# Substitutions in a minibinder against a SWIM-type domain-containing protein

Target, a SWIM-type domain-containing protein from the TACK group: MDDEVKRIKIHSMLSSLPWRSAIKALKYALRDKVERHSFSPSGRYFYVVRGELSDHIVLDDVFCSCMDHYLNVVIRGKRRACHHIASVVIAREFGKIREIEHKDQEFLGILRKIMLSEGMVIDV

Starting minibinder, 89 residues: MTAEEFLERALAIFEKALDTGNYEAMRDEYSDLMREVMRDNAPFEDIDIDDEDDYERLLRKSSSSSGRVVRIPFEFDGGFVIQFSYILQ

Computed backbone of the complex, before any changes:
């Protein structure tokens, strides 16, 4: 049954993370923090993970907009994934992704809103 | 660069990635943009993020009083600040 393969995949993903990150990934996946934003009619989509400090854009298993992904996955190569990517993978396997649908004309506005949550602008 | 210029460039990178499905190329493009931001707009001089000692120095200078949250305030042209936050593992 496919459940054994899914369990091995999740175990492998979680084992690759520091334990605190693994706990966060499970917590986010199981507590409705993982959303998929879909746009019609194009069929474009991206994931959003609602984090403690900001929201993050996740593109499949490849990319997360968070600083941990940039610093530790991309630049330093110390991890295979951040806990946001891990939470998307786990939520997908558990069927716990919250689906949110939009029209294509909303695409850039939604994307911009998530990006602004990443960096709070403080006028000096 | 200005904060608006950064946002426009980041959005263009994400839009192209979602239109083409080439997320590996997008990751490289975004990494190049972030390297430029780290070089030109970070609050600390001469950080080589690939160097372990420099990375730890960045964390020490950017950590909250609790030591678990890293906040990196990037100062953009015109005095605008974008603060990226990172929870230490």
């Amino acid at each position: 049954m496919d459940d054994e393969v899914k369990r091995i995949k999740i175990h492998s993903m979680l084992s690759s993370l520091p334990w605190r990150s693994a706990i966060k990934a499970l917590k986010y996946a199981l507590r409705d923090k993982v959303e998929r934003h879909s746009f019609s009619p194009s069929g474009r989509y991206f994931y959003v993970v609602r984090g403690e400090l900001s929201d993050h854009i996740v593109l499949d298993d490849v990319f997360c907009s968070c600083m941990d992904h940039y610093l530790n996955v991309v630049i330093r190569g110390k991890r295979r994934a951040c806990h946001h990517i891990a939470s998307v993978v786990i939520a997908r396997e558990f069927g716990k992704i919250r689906e949110i649908e939009h029209k294509d004309q909303e695409f850039l506005g939604i994307l911009r809103k998530i990006m602004l949550s990443e960096g709070m602008v403080i006028d000096v | 660069m200005t904060a608006e210029e950064f946002l426009e460039r980041a959005l263009a990178i994400f839009e192209k990635a979602l239109d083409t499905g080439n997320y590996e190329a997008m990751r490289d493009e975004y990494s190049d943009l972030m390297r430029e931001v780290m070089r030109d707009n970070a609050p600390f001089e001469d950080i080589d993020i690939d160097d372990e000692d420099d990375y730890e120095r960045l964390l020490r200078k950017s950590s909250s009083s609790s030591g678990r949250v890293v906040r990196i305030p990037f100062e953009f042209d015109g005095g605008f600040v974008i603060q990226f936050s990172y929870i230490l593992q």

Structures and changes in binding were all computed, and none was measured.

In the starting model, binder helices 1 and 2 covered a hydrophobic target surface that included L59, V62, F63, F107, L111 and M115. Binder helix 3 lay near the basic target residues R76 and K78, and binder strand 2 paired with the target strand at M120 to I122. Each mutant was built on, and compared with, the best design up to that point, called the template.

## 1. L18V/F80E

L18V/F80E increased predicted affinity and became the template. In binder helix 1, L18 had packed against target F46, L59 and F107, whereas the shorter valine met R44 and F107. In strand 2, F80 had rested on target V121, and the glutamate only grazed I122. These contacts did not explain the gain or show which substitution produced it.

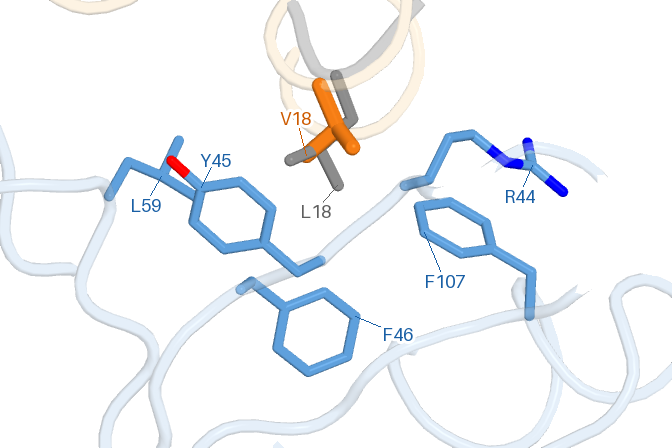
Binder L18V, with the old side chain in gray, the new one in orange, and target R44, Y45, F46, L59 and F107 in blue. In every panel, a dashed line is a polar contact in that particular model; some don't hold up in repeat predictions, and the text doesn't count them.

## 2. Y30T/M34F

Predicted affinity decreased sharply with Y30T/M34F. In helix 2 of the template, Y30 contacted target F63, and M34 lay against target M67 and Y70. The mutant could not be placed reliably on the target. Threonine may have been too small to replace the ring, or phenylalanine too bulky for the space of a flexible methionine.

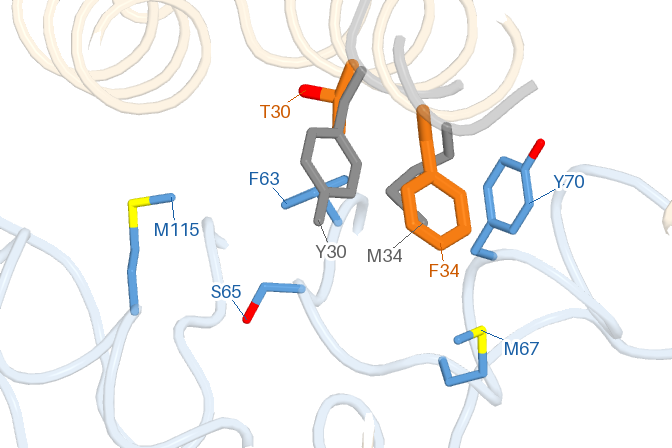
Binder Y30T and M34F with target F63, S65, M67, Y70 and M115.

## 3. E24Q/I87N

E24Q/I87N left predicted affinity about the same and was not kept. Binder position 24, in helix 2, loosened its contact with target V62. In strand 2, the polar N87 met target H83, whereas isoleucine had met E52 and L53. Binder R27 and R35 lost hydrogen bonds, perhaps offset by new contacts such as a salt bridge from binder D50 to target K78.

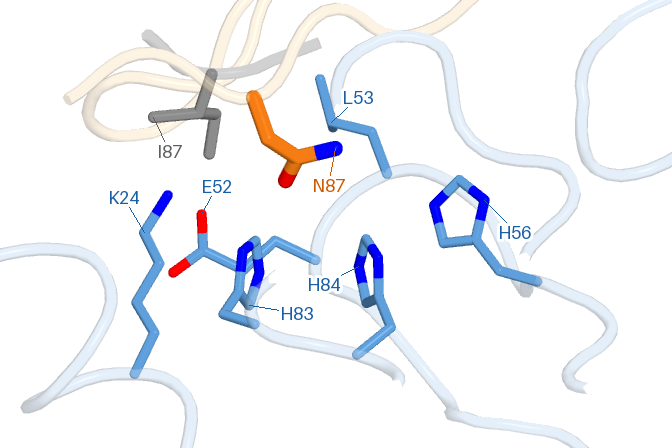
Binder I87N among target K24, E52, L53, H56, H83 and H84.

## 4. F14Y/E52M

F14Y/E52M caused a large decrease in predicted affinity, and no dependable complex was modelled. Binder F14, in helix 1, had sat among target I57, F63, L111 and M115, a nonpolar setting that probably suited an added hydroxyl poorly. In helix 3, methionine removed the charge with which binder E52 had paired with target R76 and K78. Either change could have been responsible.

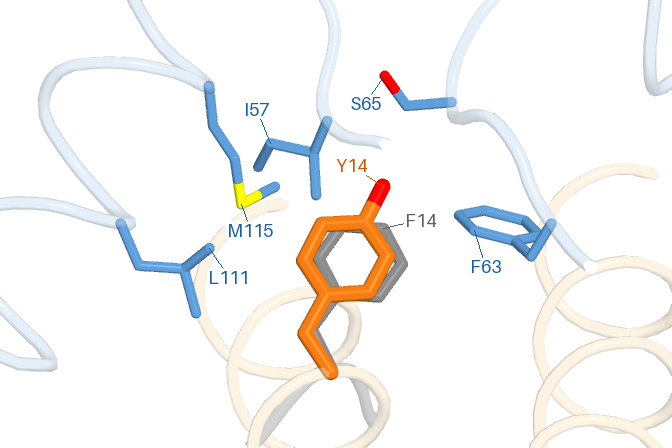
Binder F14Y with target I57, F63, S65, L111 and M115.

## 5. E80R/S85K

Predicted affinity decreased for E80R/S85K. Both positions lay in binder strand 2, where R80 remained at the fringe of the target strand and K85 made fuller contact with target L53 than serine had. Binder R27 lost its hydrogen bond to the backbone of target V62. That loss, or the added positive charge, may have outweighed the new packing.

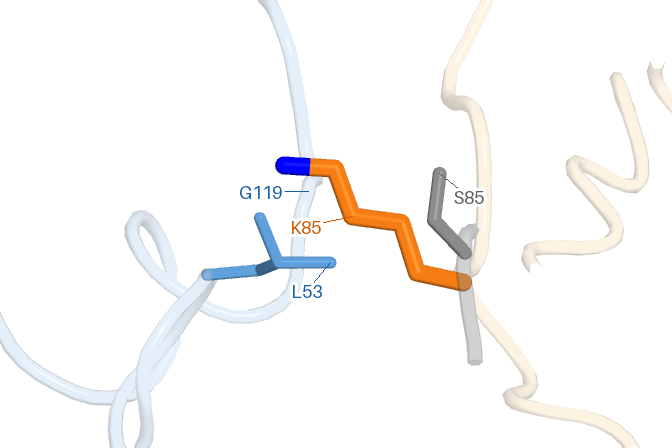
Binder S85K beside target L53 and G119.

## 6. R35L/Y55L

The R35L/Y55L mutant showed decreased predicted affinity. In helix 2, binder R35 had contacted target I75 and made a backbone hydrogen bond to Y70, which leucine merely brushed. In helix 3, binder Y55 had packed against target L71 and R76 and hydrogen-bonded to N72, but leucine kept only the R76 contact. New salt bridges from binder E4 and E8 to target R112 apparently did not compensate.

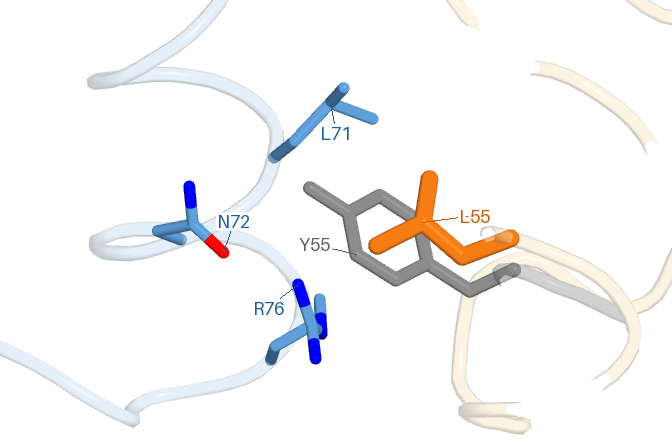
Binder Y55L with target L71, N72 and R76.

## 7. V81F/F84M

With V81F/F84M, predicted affinity decreased greatly. In binder strand 2, the larger F81 still made only glancing contact with the target strand, and M84 lost most of the packing that phenylalanine had made against target M67. The binder shifted, and its E52 lost the salt bridge to target R76. The altered side-chain shapes may have disturbed the seating of the strand.

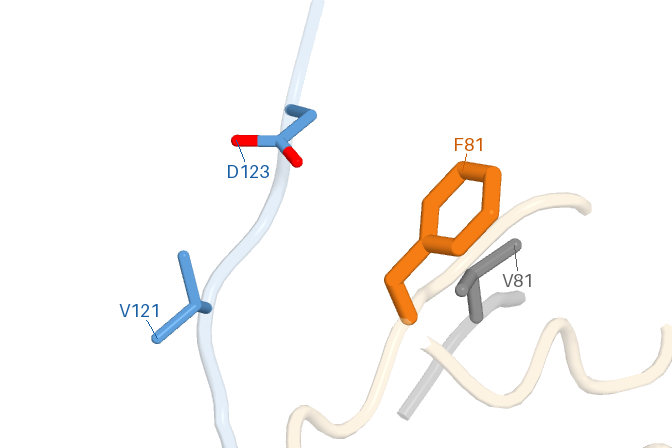
Binder V81F near target V121 and D123.

## 8. G79R/Q83T

G79R/Q83T strongly decreased predicted affinity and left the binding mode uncertain. In template strand 2, G79 had no consistent target contact and Q83 only skimmed target E118 and G119, so the contacts offered little explanation. Replacing glycine or adding a β-branched threonine might have changed the local backbone conformation.

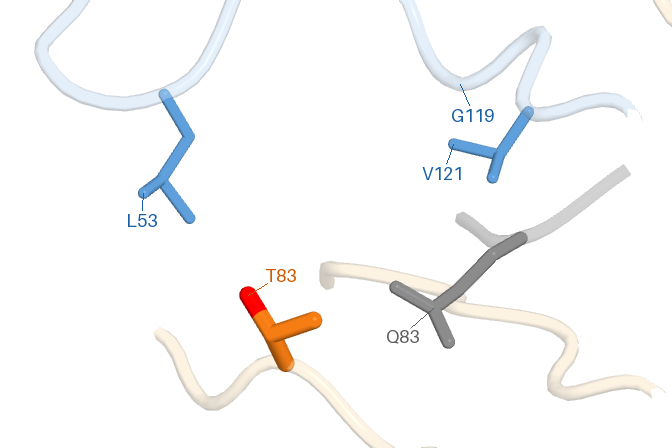
Binder Q83T, superimposed on the template's pose, with target L53, G119 and V121.

## 9. E15D/Q89N

A large decrease in predicted affinity followed E15D/Q89N. Binder E15, in helix 1, had formed a salt bridge with target R44 and contacted F107 and L108. The binder's terminal Q89 had lightly touched target P18, R20, S21 and R79. Each side chain lost just one methylene, yet no reliable complex emerged. The low helix propensity of aspartate was one possible cause.

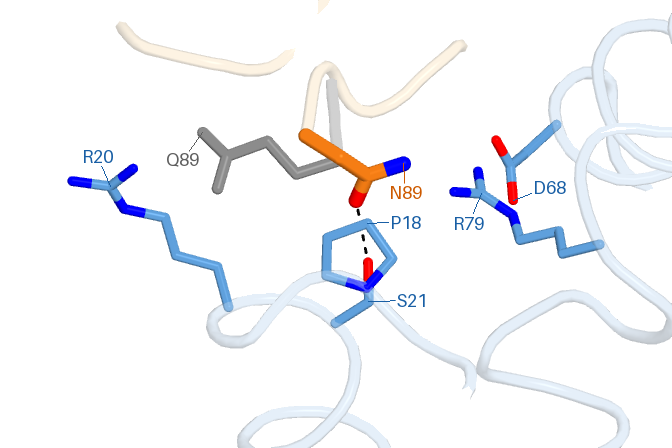
Binder Q89N with target P18, R20, S21, D68 and R79.

## 10. F14Y/Y23F

Predicted affinity decreased steeply for F14Y/Y23F, which had no well-defined position on the target. A hydroxyl was added at binder position 14, facing target F63 and M115, and removed from binder Y23, which had lain against target L59, D60 and V62. This second loss with F14Y suggested that its hydroxyl was unwelcome, although it was not tested alone.

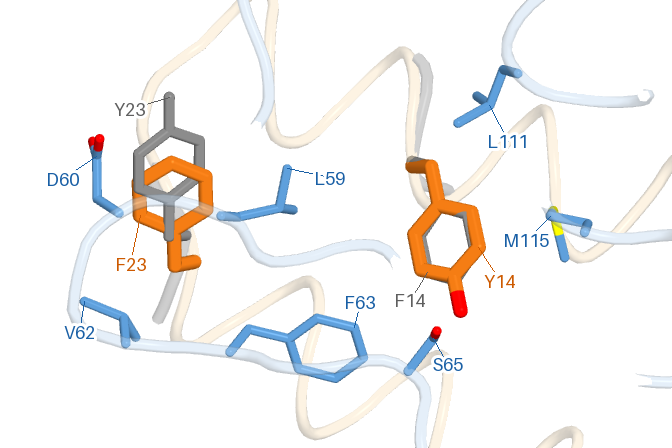
Binder F14Y and Y23F with target L59, D60, V62, F63, S65, L111 and M115.

## 11. E15A/D50K

Predicted affinity increased with E15A/D50K, and both substitutions were carried forward. Binder A15 gave up the salt bridge to target R44 and only lightly met F107, L108 and L111. In a binder loop, D50 had grazed target I75, and lysine found no steady partner. Elsewhere, binder L11, R27 and S31 gained contacts with target M115, H69 and Y70, respectively. Alanine favors helices far more than aspartate does, so helix stability may have mattered more than charge at position 15.

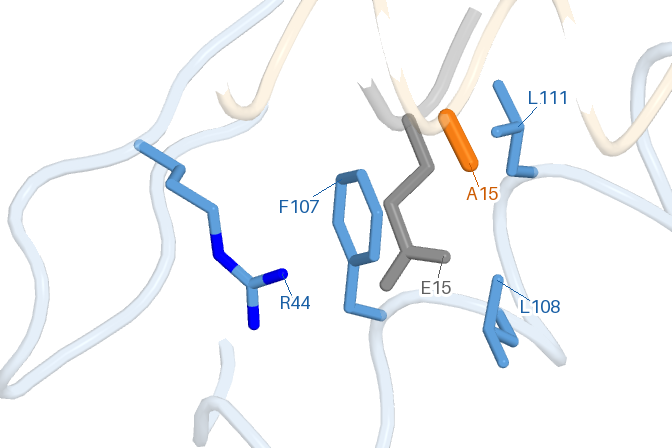
Binder E15A with target R44, F107, L108 and L111.

## 12. D46V/I47V

D46V/I47V decreased predicted affinity by a wide margin and gave no trustworthy model of the complex. In the template loop, D46 had no stable target contact and I47 scarcely reached target R76. The cause was therefore probably indirect, perhaps a change in the shape of the loop leading to helix 3.

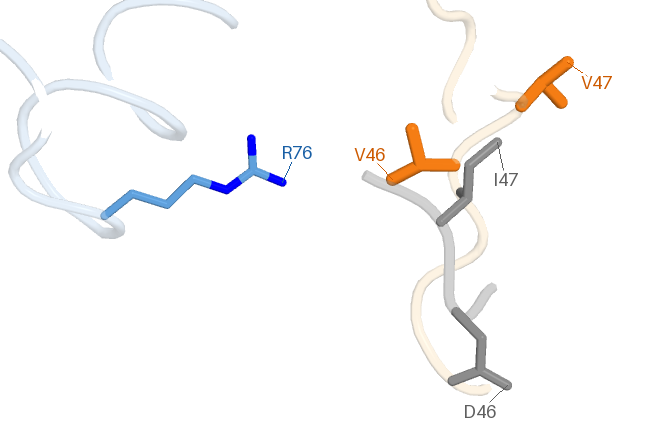
Binder D46V and I47V, superimposed on the template's pose, with target R76.

## 13. S31A/M34L

Predicted affinity was essentially unchanged by S31A/M34L, so the template was retained. Both helix 2 positions still packed against target Y70, although leucine lost the contact methionine had made with target M67. Binder I49 gained a backbone hydrogen bond to target R76, while binder R27 lost its bond to target V62. The gains and losses may have balanced.

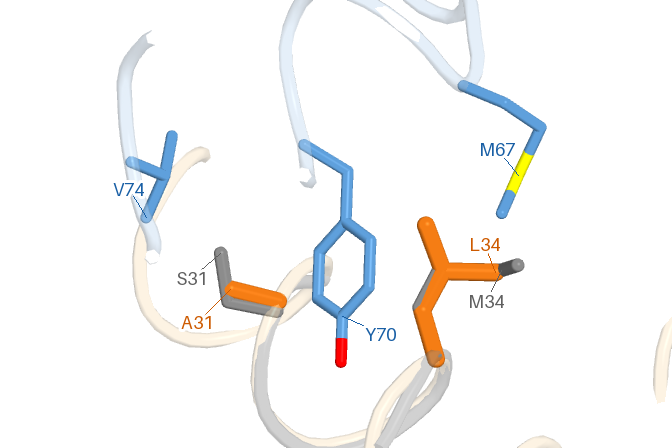
Binder S31A and M34L with target M67, Y70 and V74.

## 14. F14L/R35N

F14L/R35N gave an increase in predicted affinity and became the new template. Binder L14, smaller but still nonpolar, kept contact with target F63 and M115 while giving up I57, S65 and L111. Binder N35 hydrogen-bonded to target Y70, as the backbone of R35 had done. Binder I49 and K50 also settled against target I75, and I49 formed a backbone hydrogen bond to target R76. The smaller side chains may have allowed a closer fit, but their separate effects were unresolved.

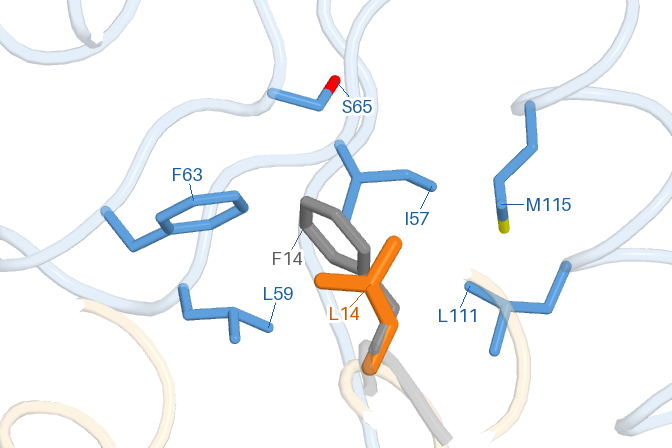
Binder F14L among target I57, L59, F63, S65, L111 and M115.

## 15. Y23N/E52Q

Y23N/E52Q produced a pronounced decrease in predicted affinity. Binder N23 still contacted target L59 and V62 and hydrogen-bonded to D60. The neutral Q52 lost the salt bridges to target R76 and K78 and, with the binder displaced, lay against target H56, C66 and H84, hydrogen-bonding to the backbone of M67 and D68. The charge at binder position 52 may have helped to locate helix 3.

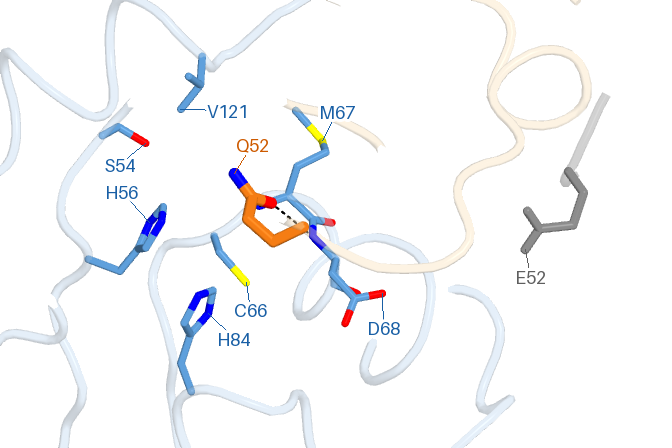
Binder E52Q, with the template overlaid on the new pose, near target H56, C66, M67, D68 and H84.

## 16. Y30V/E52D

Predicted affinity decreased substantially with Y30V/E52D. Binder V30 still met target F63, and D52 kept the salt bridges to target R76 and K78, so these contacts alone did not explain so large a loss. Binder E24, however, lost its packing against target V62, as did binder R27 against target F63 and V74. The shorter side chains may have reached their partners at the expense of the fit along helix 2.

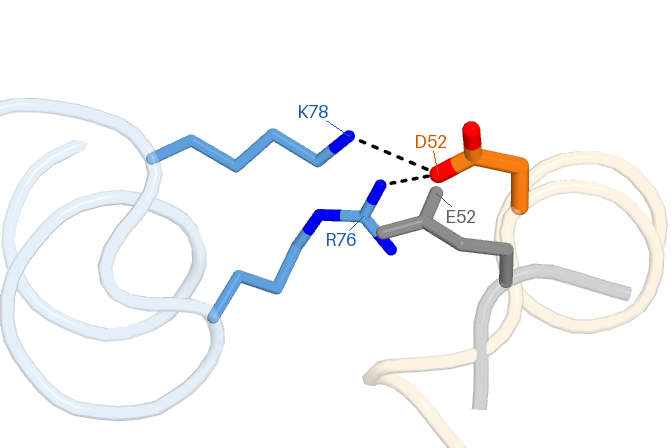
Binder E52D with target R76 and K78.

## Final design and preferences of the target

Mutant 14 was the best design overall. It carried F14L/E15A/L18V/R35N/D50K/F80E, and its predicted affinity was far higher than that of the starting design, with a confidently modelled interface.

Final sequence: MTAEEFLERALAILAKAVDTGNYEAMRDEYSDLMNEVMRDNAPFEDIDIKDEDDYERLLRKSSSSSGRVVRIPFEFDGGEVIQFSYILQ

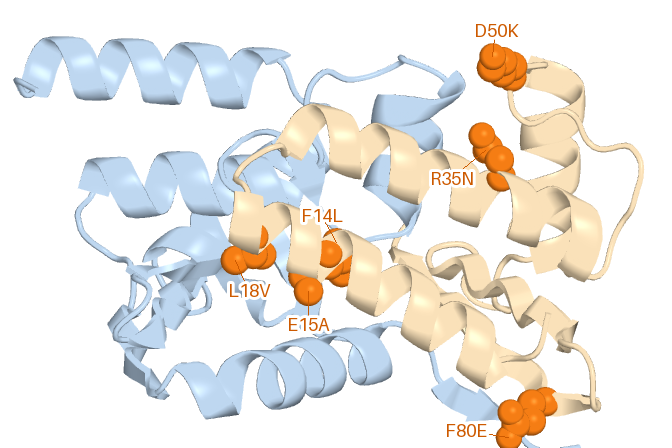
The final complex, with the target in pale blue, the binder in pale orange and the side chains that differ from the start as orange spheres.

Because substitutions came in pairs, preferences at single positions remained inferences. The predictions favored nonpolar binder residues over the target surface around F63, F107 and M115: leucine at 11 and 14, valine at 18 and methionine at 26, with alanine at the edge at 15. They also favored keeping binder Y23 and Y30 against target V62 and F63, methionine or leucine at 34 and asparagine at 35 beside target Y70, and tyrosine at 55 by target N72. Binder E8, D19 and E52 paired with target R112, R44 and R76/K78, respectively. Strand 2 joined the target strand through the backbone of binder V81 and Q83, with F84 covering target M67.

The predictions disfavored designs with tyrosine at binder position 14, aspartate at 15, a smaller residue at 30, or any tested replacement of Y23 or E52, even one that kept the charge. They also argued against the tested bulky or basic additions to strand 2 and valines at 46 and 47, although several of those positions hardly contacted the target.